The target was the chromosomal replication initiator protein DnaA from Streptococcus.

Target sequence: MMNNTGLDNKYQLKNFLEKDGNDLAKKGAVAVVENLGLQYNPLYIYGESGSGKTHLLQAIGNKVLENNPEKRVKYISAENLLENELEIQKVRSEEFDLLIVDDIQVLGEKDDMIQEKFFNLFNSQHIKNKQIVLSGDSEPDQLKNVQSRLIVRFKWGMTACLTSLEK

Starting minibinder: PSVEDFERLIEQLKQAKNPKEAQALFDEFLSLIDQVIAEYPTTHPKVIRVKELLEEFRILYYEYIAEQLAQ

A model of the two together, with the target as the first chain:
Amino acid sequence: MMNNTGLDNKYQLKNFLEKDGNDLAKKGAVAVVENLGLQYNPLYIYGESGSGKTHLLQAIGNKVLENNPEKRVKYISAENLLENELEIQKVRSEEFDLLIVDDIQVLGEKDDMIQEKFFNLFNSQHIKNKQIVLSGDSEPDQLKNVQSRLIVRFKWGMTACLTSLEK
Amino acid sequence: PSVEDFERLIEQLKQAKNPKEAQALFDEFLSLIDQVIAEYPTTHPKVIRVKELLEEFRILYYEYIAEQLAQ
Repeated sequence: MMNNTGLDNKYQLKNFLEKDGNDLAKKGAVAVVENLGLQYNPLYIYGESGSGKTHLLQAIGNKVLENNPEKRVKYISAENLLENELEIQKVRSEEFDLLIVDDIQVLGEKDDMIQEKFFNLFNSQHIKNKQIVLSGDSEPDQLKNVQSRLIVRFKWGMTACLTSLEK
Repeated sequence: PSVEDFERLIEQLKQAKNPKEAQALFDEFLSLIDQVIAEYPTTHPKVIRVKELLEEFRILYYEYIAEQLAQ
């Protein structure tokens, strides 16, 4: 049961960093871990299914907790977060130091009310210098049916493409 | 908001004295962007121009943050 973070602790950042490739994504991950909330907020990771996005996202969370066990970290899929407004409100009230949302493209399947609630969550995190890490299936400008004000914010920090590490 | 409002925020960022001041300018810039994109379609010349200014602001902002972290 991953009851307070949603993280699987087998995913470790050092394993990702020692593999060849994905230099921009590595730079973003290190910056997030070392300067939580202050540099590249949000960090937006995109790539094809199987490129290792979920593994990197969870590795970042695990490293933050390793360095600072007192930090409040949450990993959640966009499917679960955006299921209804009550889940979004719950996450907002917890005031996580690091909020990791996987597969944000799901946002485009949600009506304007859910997108507005997520926008408010995003802003509450961002204005307080609370770190946001996102993944998507495509770069922010290519996300379908996502409000323009959210796209602008997804691009604010660092956007990095993740390609499969296995050759 | 006018294009000049965004240009003024860029000039103010160049004069920012601390990260908190820079953050406040960034938040104001995003708020003004929200107003423009709510009023005009994405292809409108004003939207295009303010998005260019946003990129300029973003570059300056992260250069400033990098300098602060290097100290």

Every structure and effect on binding described here was a computer prediction, not a measurement.

## Mutant 1: Y62N

Binder Tyr62, in helix 3, lay against target Gln39, Tyr40, Trp156 and Gly157, and hydrogen-bonded to Trp156 and the backbone of Asn41. Replacing it with asparagine was expected to make little difference, so the starting design remained the running best. Asn62 only grazed Trp156 and Gly157, while binder Leu54 gained a contact with target Val152. That gain may have compensated, or the tyrosine mattered less than its contacts suggested.

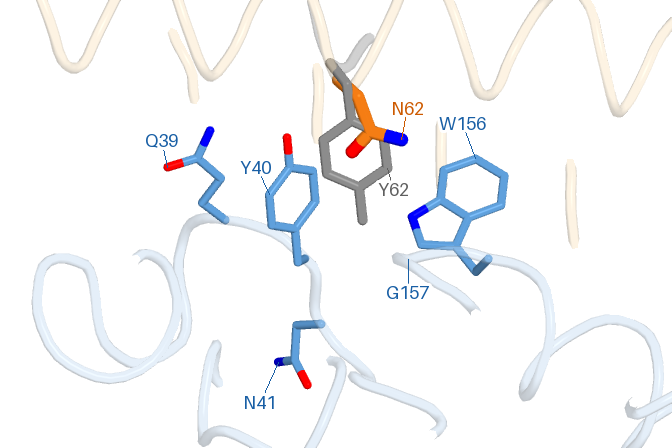
Y62N, with the old side chain in gray, the new one in orange, and target Gln39, Tyr40, Asn41, Trp156 and Gly157 in blue. In every panel, a dashed line is a polar contact in that particular model; the text goes by what most predictions agree on, which may be fewer bonds.

## Mutant 2: L69F

Near the end of helix 3, binder Leu69 rested against the target's loop residues Asn35 and Gln39. Phenylalanine here was expected to hurt badly. The binder could no longer be placed reliably, leaving no new contacts to read. A rigid aromatic ring may have fitted poorly in a space that suited leucine.

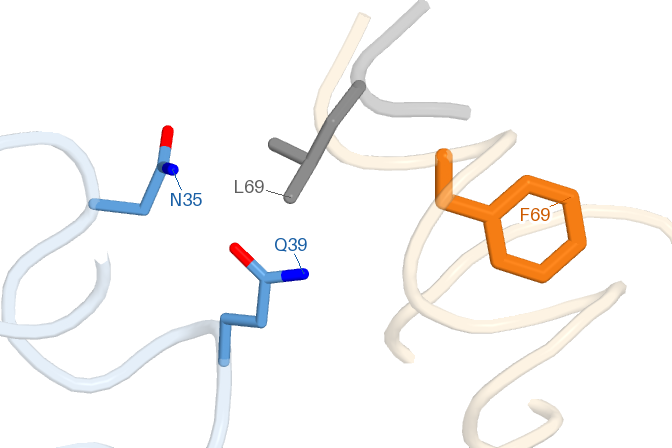
L69F overlaid on the earlier pose, beside target Asn35 and Gln39.

## Mutant 3: R58H+L69A

Binder Arg58, in helix 3, lay along target Trp156 and hydrogen-bonded to the backbone of Lys155, Trp156 and Gly157, while binder Leu69 met target Asn35 and Gln39. Together the edits were expected to hurt severely, and the binding position became uncertain. Histidine probably lacked the reach for those backbone bonds, and alanine offered much less nonpolar surface, but their shares of the loss could not be separated.

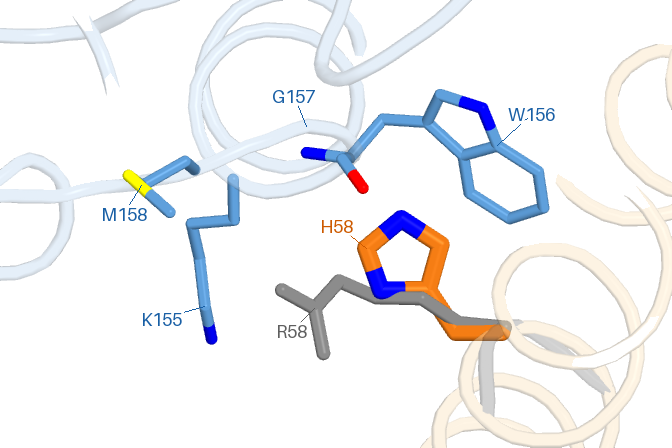
R58H overlaid on the earlier pose, with target Lys155, Trp156, Gly157 and Met158.

## Mutant 4: Q23S+D34E

In binder helix 2, Gln23 brushed target His126, Ile127 and Asn129, and Asp34 formed a salt bridge with target Arg153. The prediction was that this pair would hurt a great deal. No trustworthy complex emerged. Glutamate kept the charge, so its extra length may have spoiled the bridge's geometry, though Ser23 could also have been responsible.

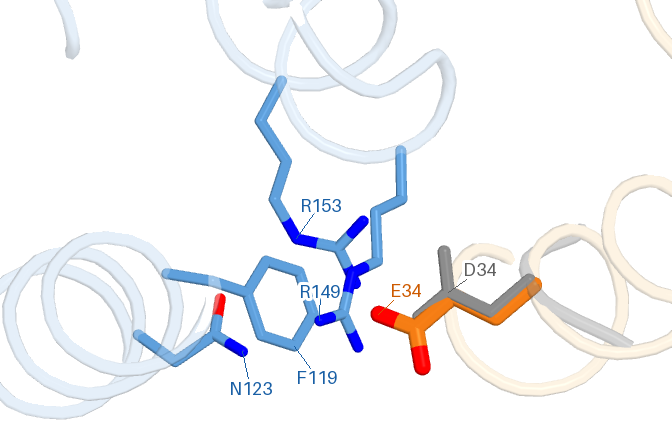
D34E overlaid on the earlier pose, among target Phe119, Asn123, Arg149 and Arg153.

## Mutant 5: L30E

Binder Leu30, in helix 2, sat against target Arg153 and Trp156. On its own, the switch to glutamate was expected to hurt heavily, and the binder's placement was unclear. Burying a carboxylate beside the tryptophan likely cost more than any attraction to the arginine could repay.

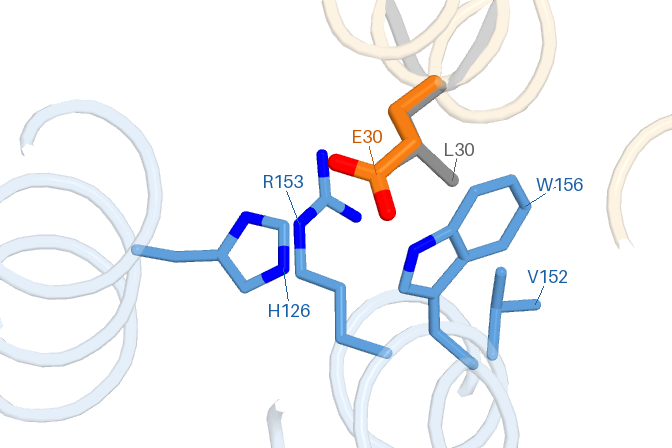
L30E overlaid on the earlier pose, with target His126, Val152, Arg153 and Trp156.

## Mutant 6: L30G+D34T

This mutant changed both binder Leu30, which touched target Arg153 and Trp156, and binder Asp34, the salt-bridge partner of that arginine. It was expected to hurt greatly and gave no dependable binding geometry. Glycine removed a nonpolar side chain and tends to loosen helices, while threonine removed the charge. Either could have explained the loss.

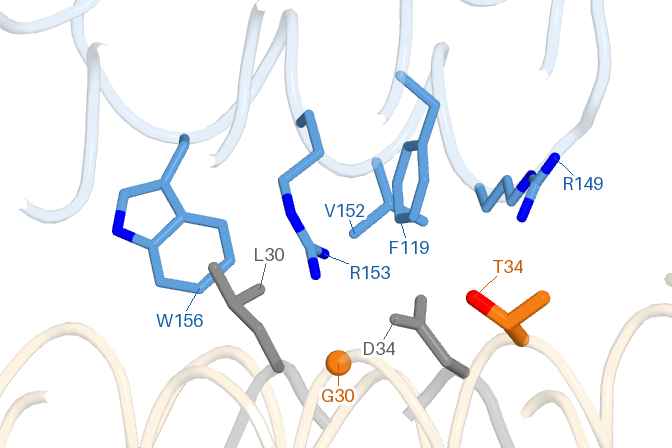
L30G+D34T, with target Phe119, Arg149, Val152, Arg153 and Trp156.

## Mutant 7: L30V+F57Q

Binder Leu30 and Phe57 met target Trp156 from helices 2 and 3, with Leu30 also touching target Arg153. Changing both was expected to hurt by a wide margin. The modelled complex was too uncertain to interpret, but a shorter valine and a polar glutamine plausibly eroded the nonpolar surface around the tryptophan.

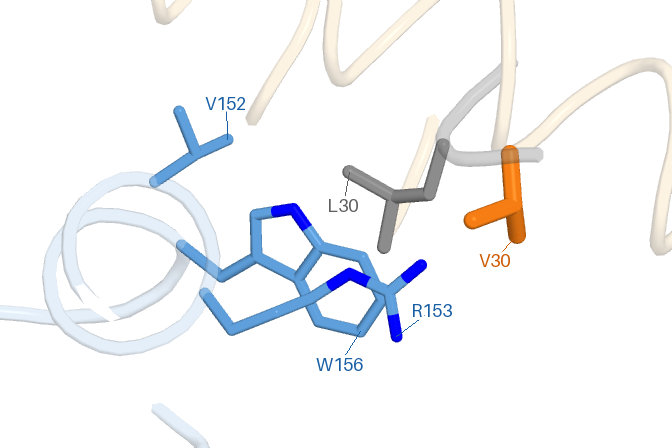
L30V beside target Val152, Arg153 and Trp156.

## Mutant 8: F26Q

Binder Phe26, in helix 2, leaned on target His126 and Trp156. Glutamine in its place was expected to help a great deal, and this mutant became the running best. Gln26 kept both contacts and added a hydrogen bond to Trp156. Tryptophan has polar atoms as well as a greasy face, and the amide probably satisfied one that a phenyl ring could not.

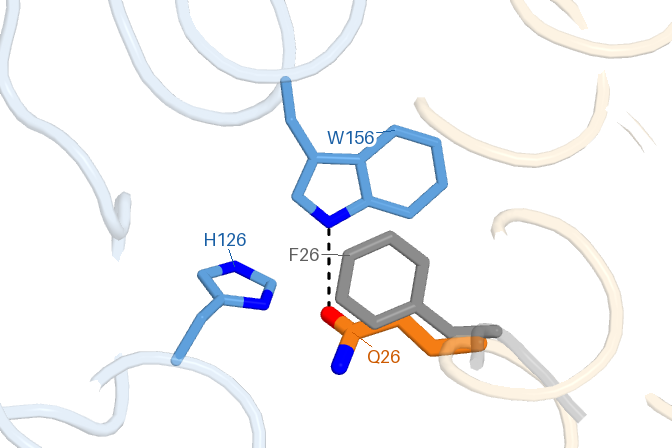
F26Q with target His126 and Trp156.

## Mutant 9: L69T

With F26Q carried forward, threonine replaced binder Leu69, the neighbor of target Asn35 and Gln39. This was expected to hurt badly. Thr69 lost Asn35 and scarcely reached Gln39. Since the larger phenylalanine had also fared poorly, the site seemed to need leucine's particular length and shape.

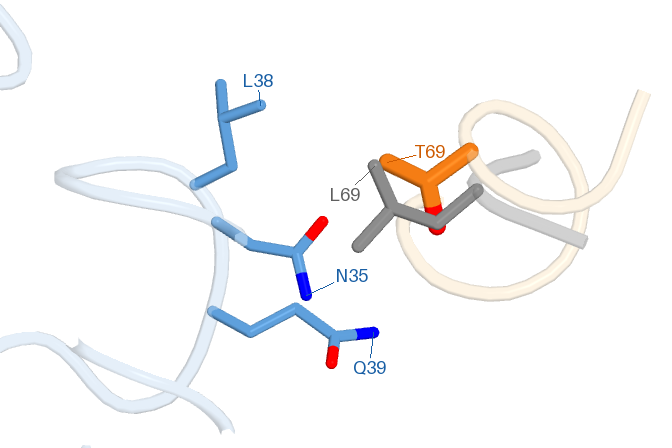
L69T with target Asn35, Leu38 and Gln39.

## Mutant 10: D34L+L69A

Binder Asp34 paired with target Arg153, and binder Leu69 contacted target Asn35 and Gln39. Relative to the running best, the two edits were expected to hurt severely. The binder had no well-defined position on the target. Losing both the charge and the leucine's reach was a plausible cause, although neither edit was tested alone.

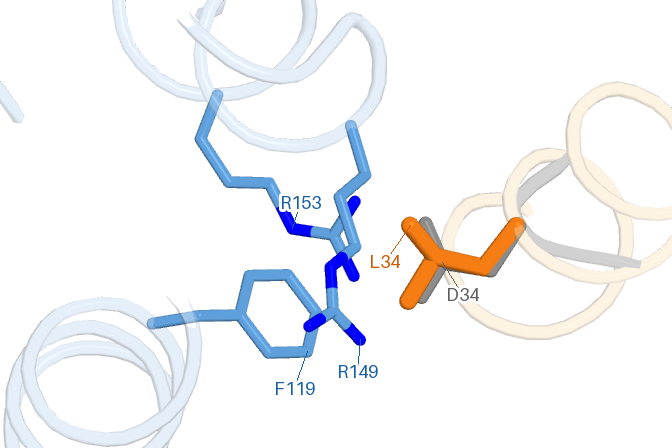
D34L overlaid on the earlier pose, near target Phe119, Arg149 and Arg153.

## Mutant 11: I37L+K51Y

Binder Ile37, in helix 2, touched target Ser148 and Arg149, whereas binder Lys51, in helix 3, had no lasting target contact. The combination was expected to help, and both edits joined the running best. Leu37 kept the same partners and Tyr51 reached target Val152, though binder Leu30 lost its contact with target Arg153. Extra cover for the nonpolar valine may have supplied the gain, but so might a better fit from Leu37.

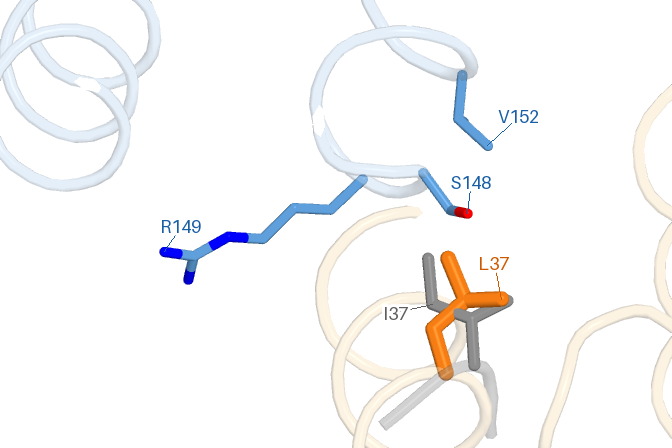
I37L with target Ser148, Arg149 and Val152.

## Mutant 12: K20P+D27N

In binder helix 2, Lys20 made no consistent target contact, and Asp27 now only skimmed target Ile127. These edits were expected to leave binding about the same and were not kept. Asn27 settled against Ile127 and hydrogen-bonded to its backbone, and binder Gln23 gained contact with target Asn129. The contacts did not explain why no benefit followed.

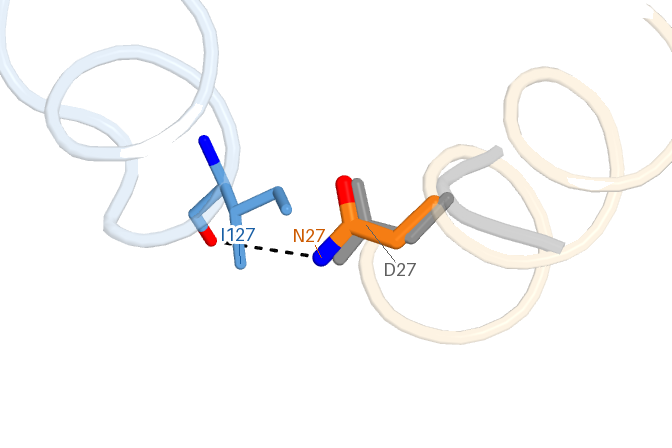
D27N beside target Ile127.

## Mutant 13: Y64F

Binder Tyr64, in helix 3, had no regular partner on the target. No real change was expected from removing its hydroxyl, and the running best stood. Phe64 also stayed out of the interface, which probably explained the tolerance.

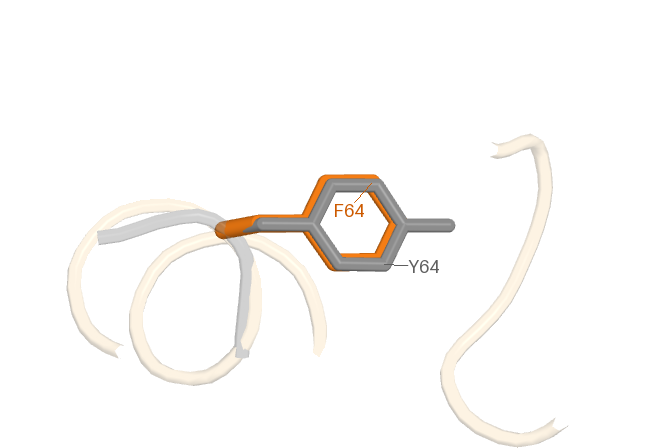
Y64F, with no target residue close enough to draw.

## Mutant 14: Q23P

In the running best, binder Gln23 hydrogen-bonded to target Asn129. Proline at this position was expected to hurt. Pro23 held no stable target contact, so the missing bond was a likely cause, perhaps along with proline's strain on helix 2.

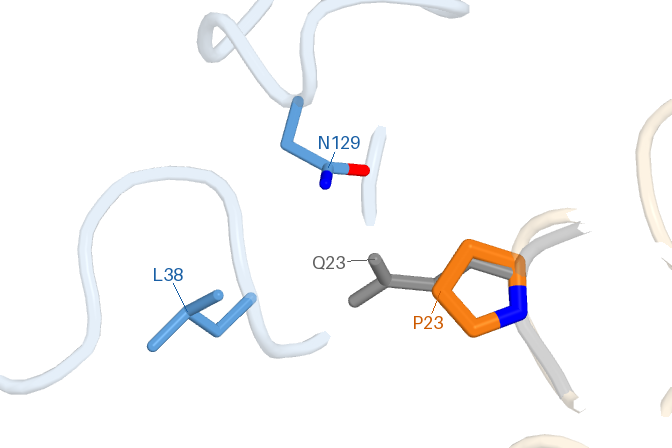
Q23P with target Leu38 and Asn129.

## Mutant 15: Q15K

Binder Gln15 sat in helix 1, outside the interface. Lysine was expected neither to help nor to hurt, and it was not carried forward. It found no target partner either, so the added charge was probably too distant to matter.

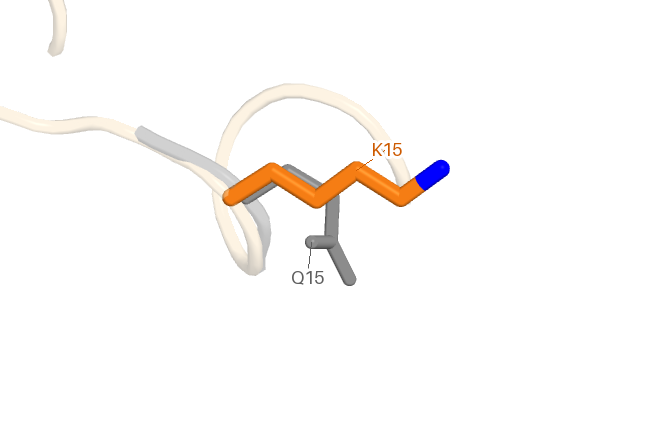
Q15K, with no target residue within drawing range.

## Mutant 16: S31E+T43D

Binder Ser31, in helix 2, lightly touched target Arg153, while Thr43, in a binder loop, had no persistent target contact. The expected effect was roughly neutral, leaving the running best unchanged. Glu31 still only grazed Arg153, and Asp43 remained unengaged. Simply placing an acid near the arginine was apparently not enough to form a useful salt bridge.

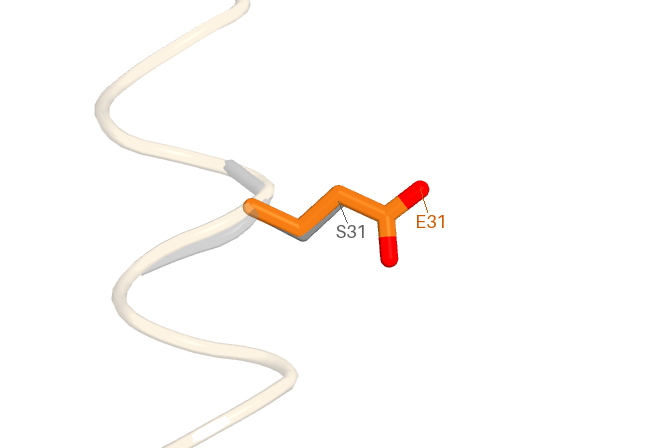
S31E, shown without any target residues.

## Mutant 17: P19I

Binder Pro19, at the start of helix 2, had no sustained contact with the target. Isoleucine there was expected to help, making this the running best. Ile19 just reached target Leu38, while binder Ile65 gained contact with that leucine and binder Gln23 nestled against target Asn129. Because the direct contact was so light, the benefit may have come from a small adjustment in how the binder sat.

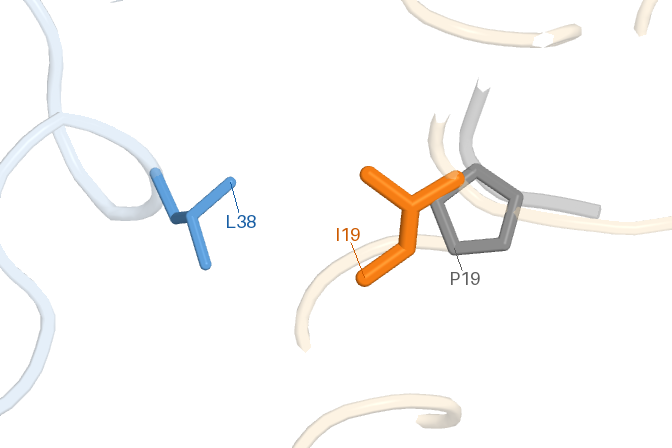
P19I beside target Leu38.

## What the predictions favored

The best design overall carried P19I+F26Q+I37L+K51Y and was predicted to bind far better than the start.

Final sequence: PSVEDFERLIEQLKQAKNIKEAQALQDEFLSLIDQVLAEYPTTHPKVIRVYELLEEFRILYYEYIAEQLAQ

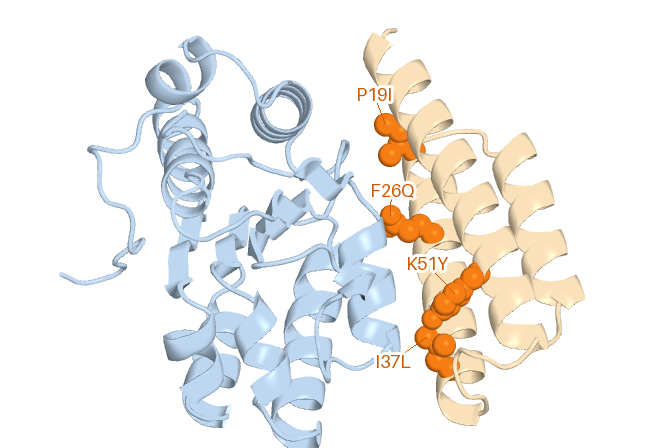
The final complex, with the target in pale blue, the binder in pale orange and the side chains that differ from the start as orange spheres.

The predictions favored a binder whose helices 2 and 3 surrounded target Trp156, using nonpolar Leu30, Leu54 and Phe57, the long Arg58 side chain and a hydrogen-bonding glutamine at position 26. Nearby, binder Ile33, Leu37 and Tyr51 covered target Ser148, Arg149 and Val152, and binder Asp34 paired with target Arg153. Along the target's loops, they favored leucine at binder position 69, a hydrogen-bonding glutamine at 23 and isoleucine over proline at 19.

The clearest things to avoid were an acid at binder position 30, a bulky ring or short polar side chain at 69, and proline at 23. Binder Asp34, Phe57 and Arg58 also looked worth keeping, although they were changed only alongside other edits. Extra contacts alone did not guarantee better predicted binding, and binder Tyr62 was replaceable despite its many partners.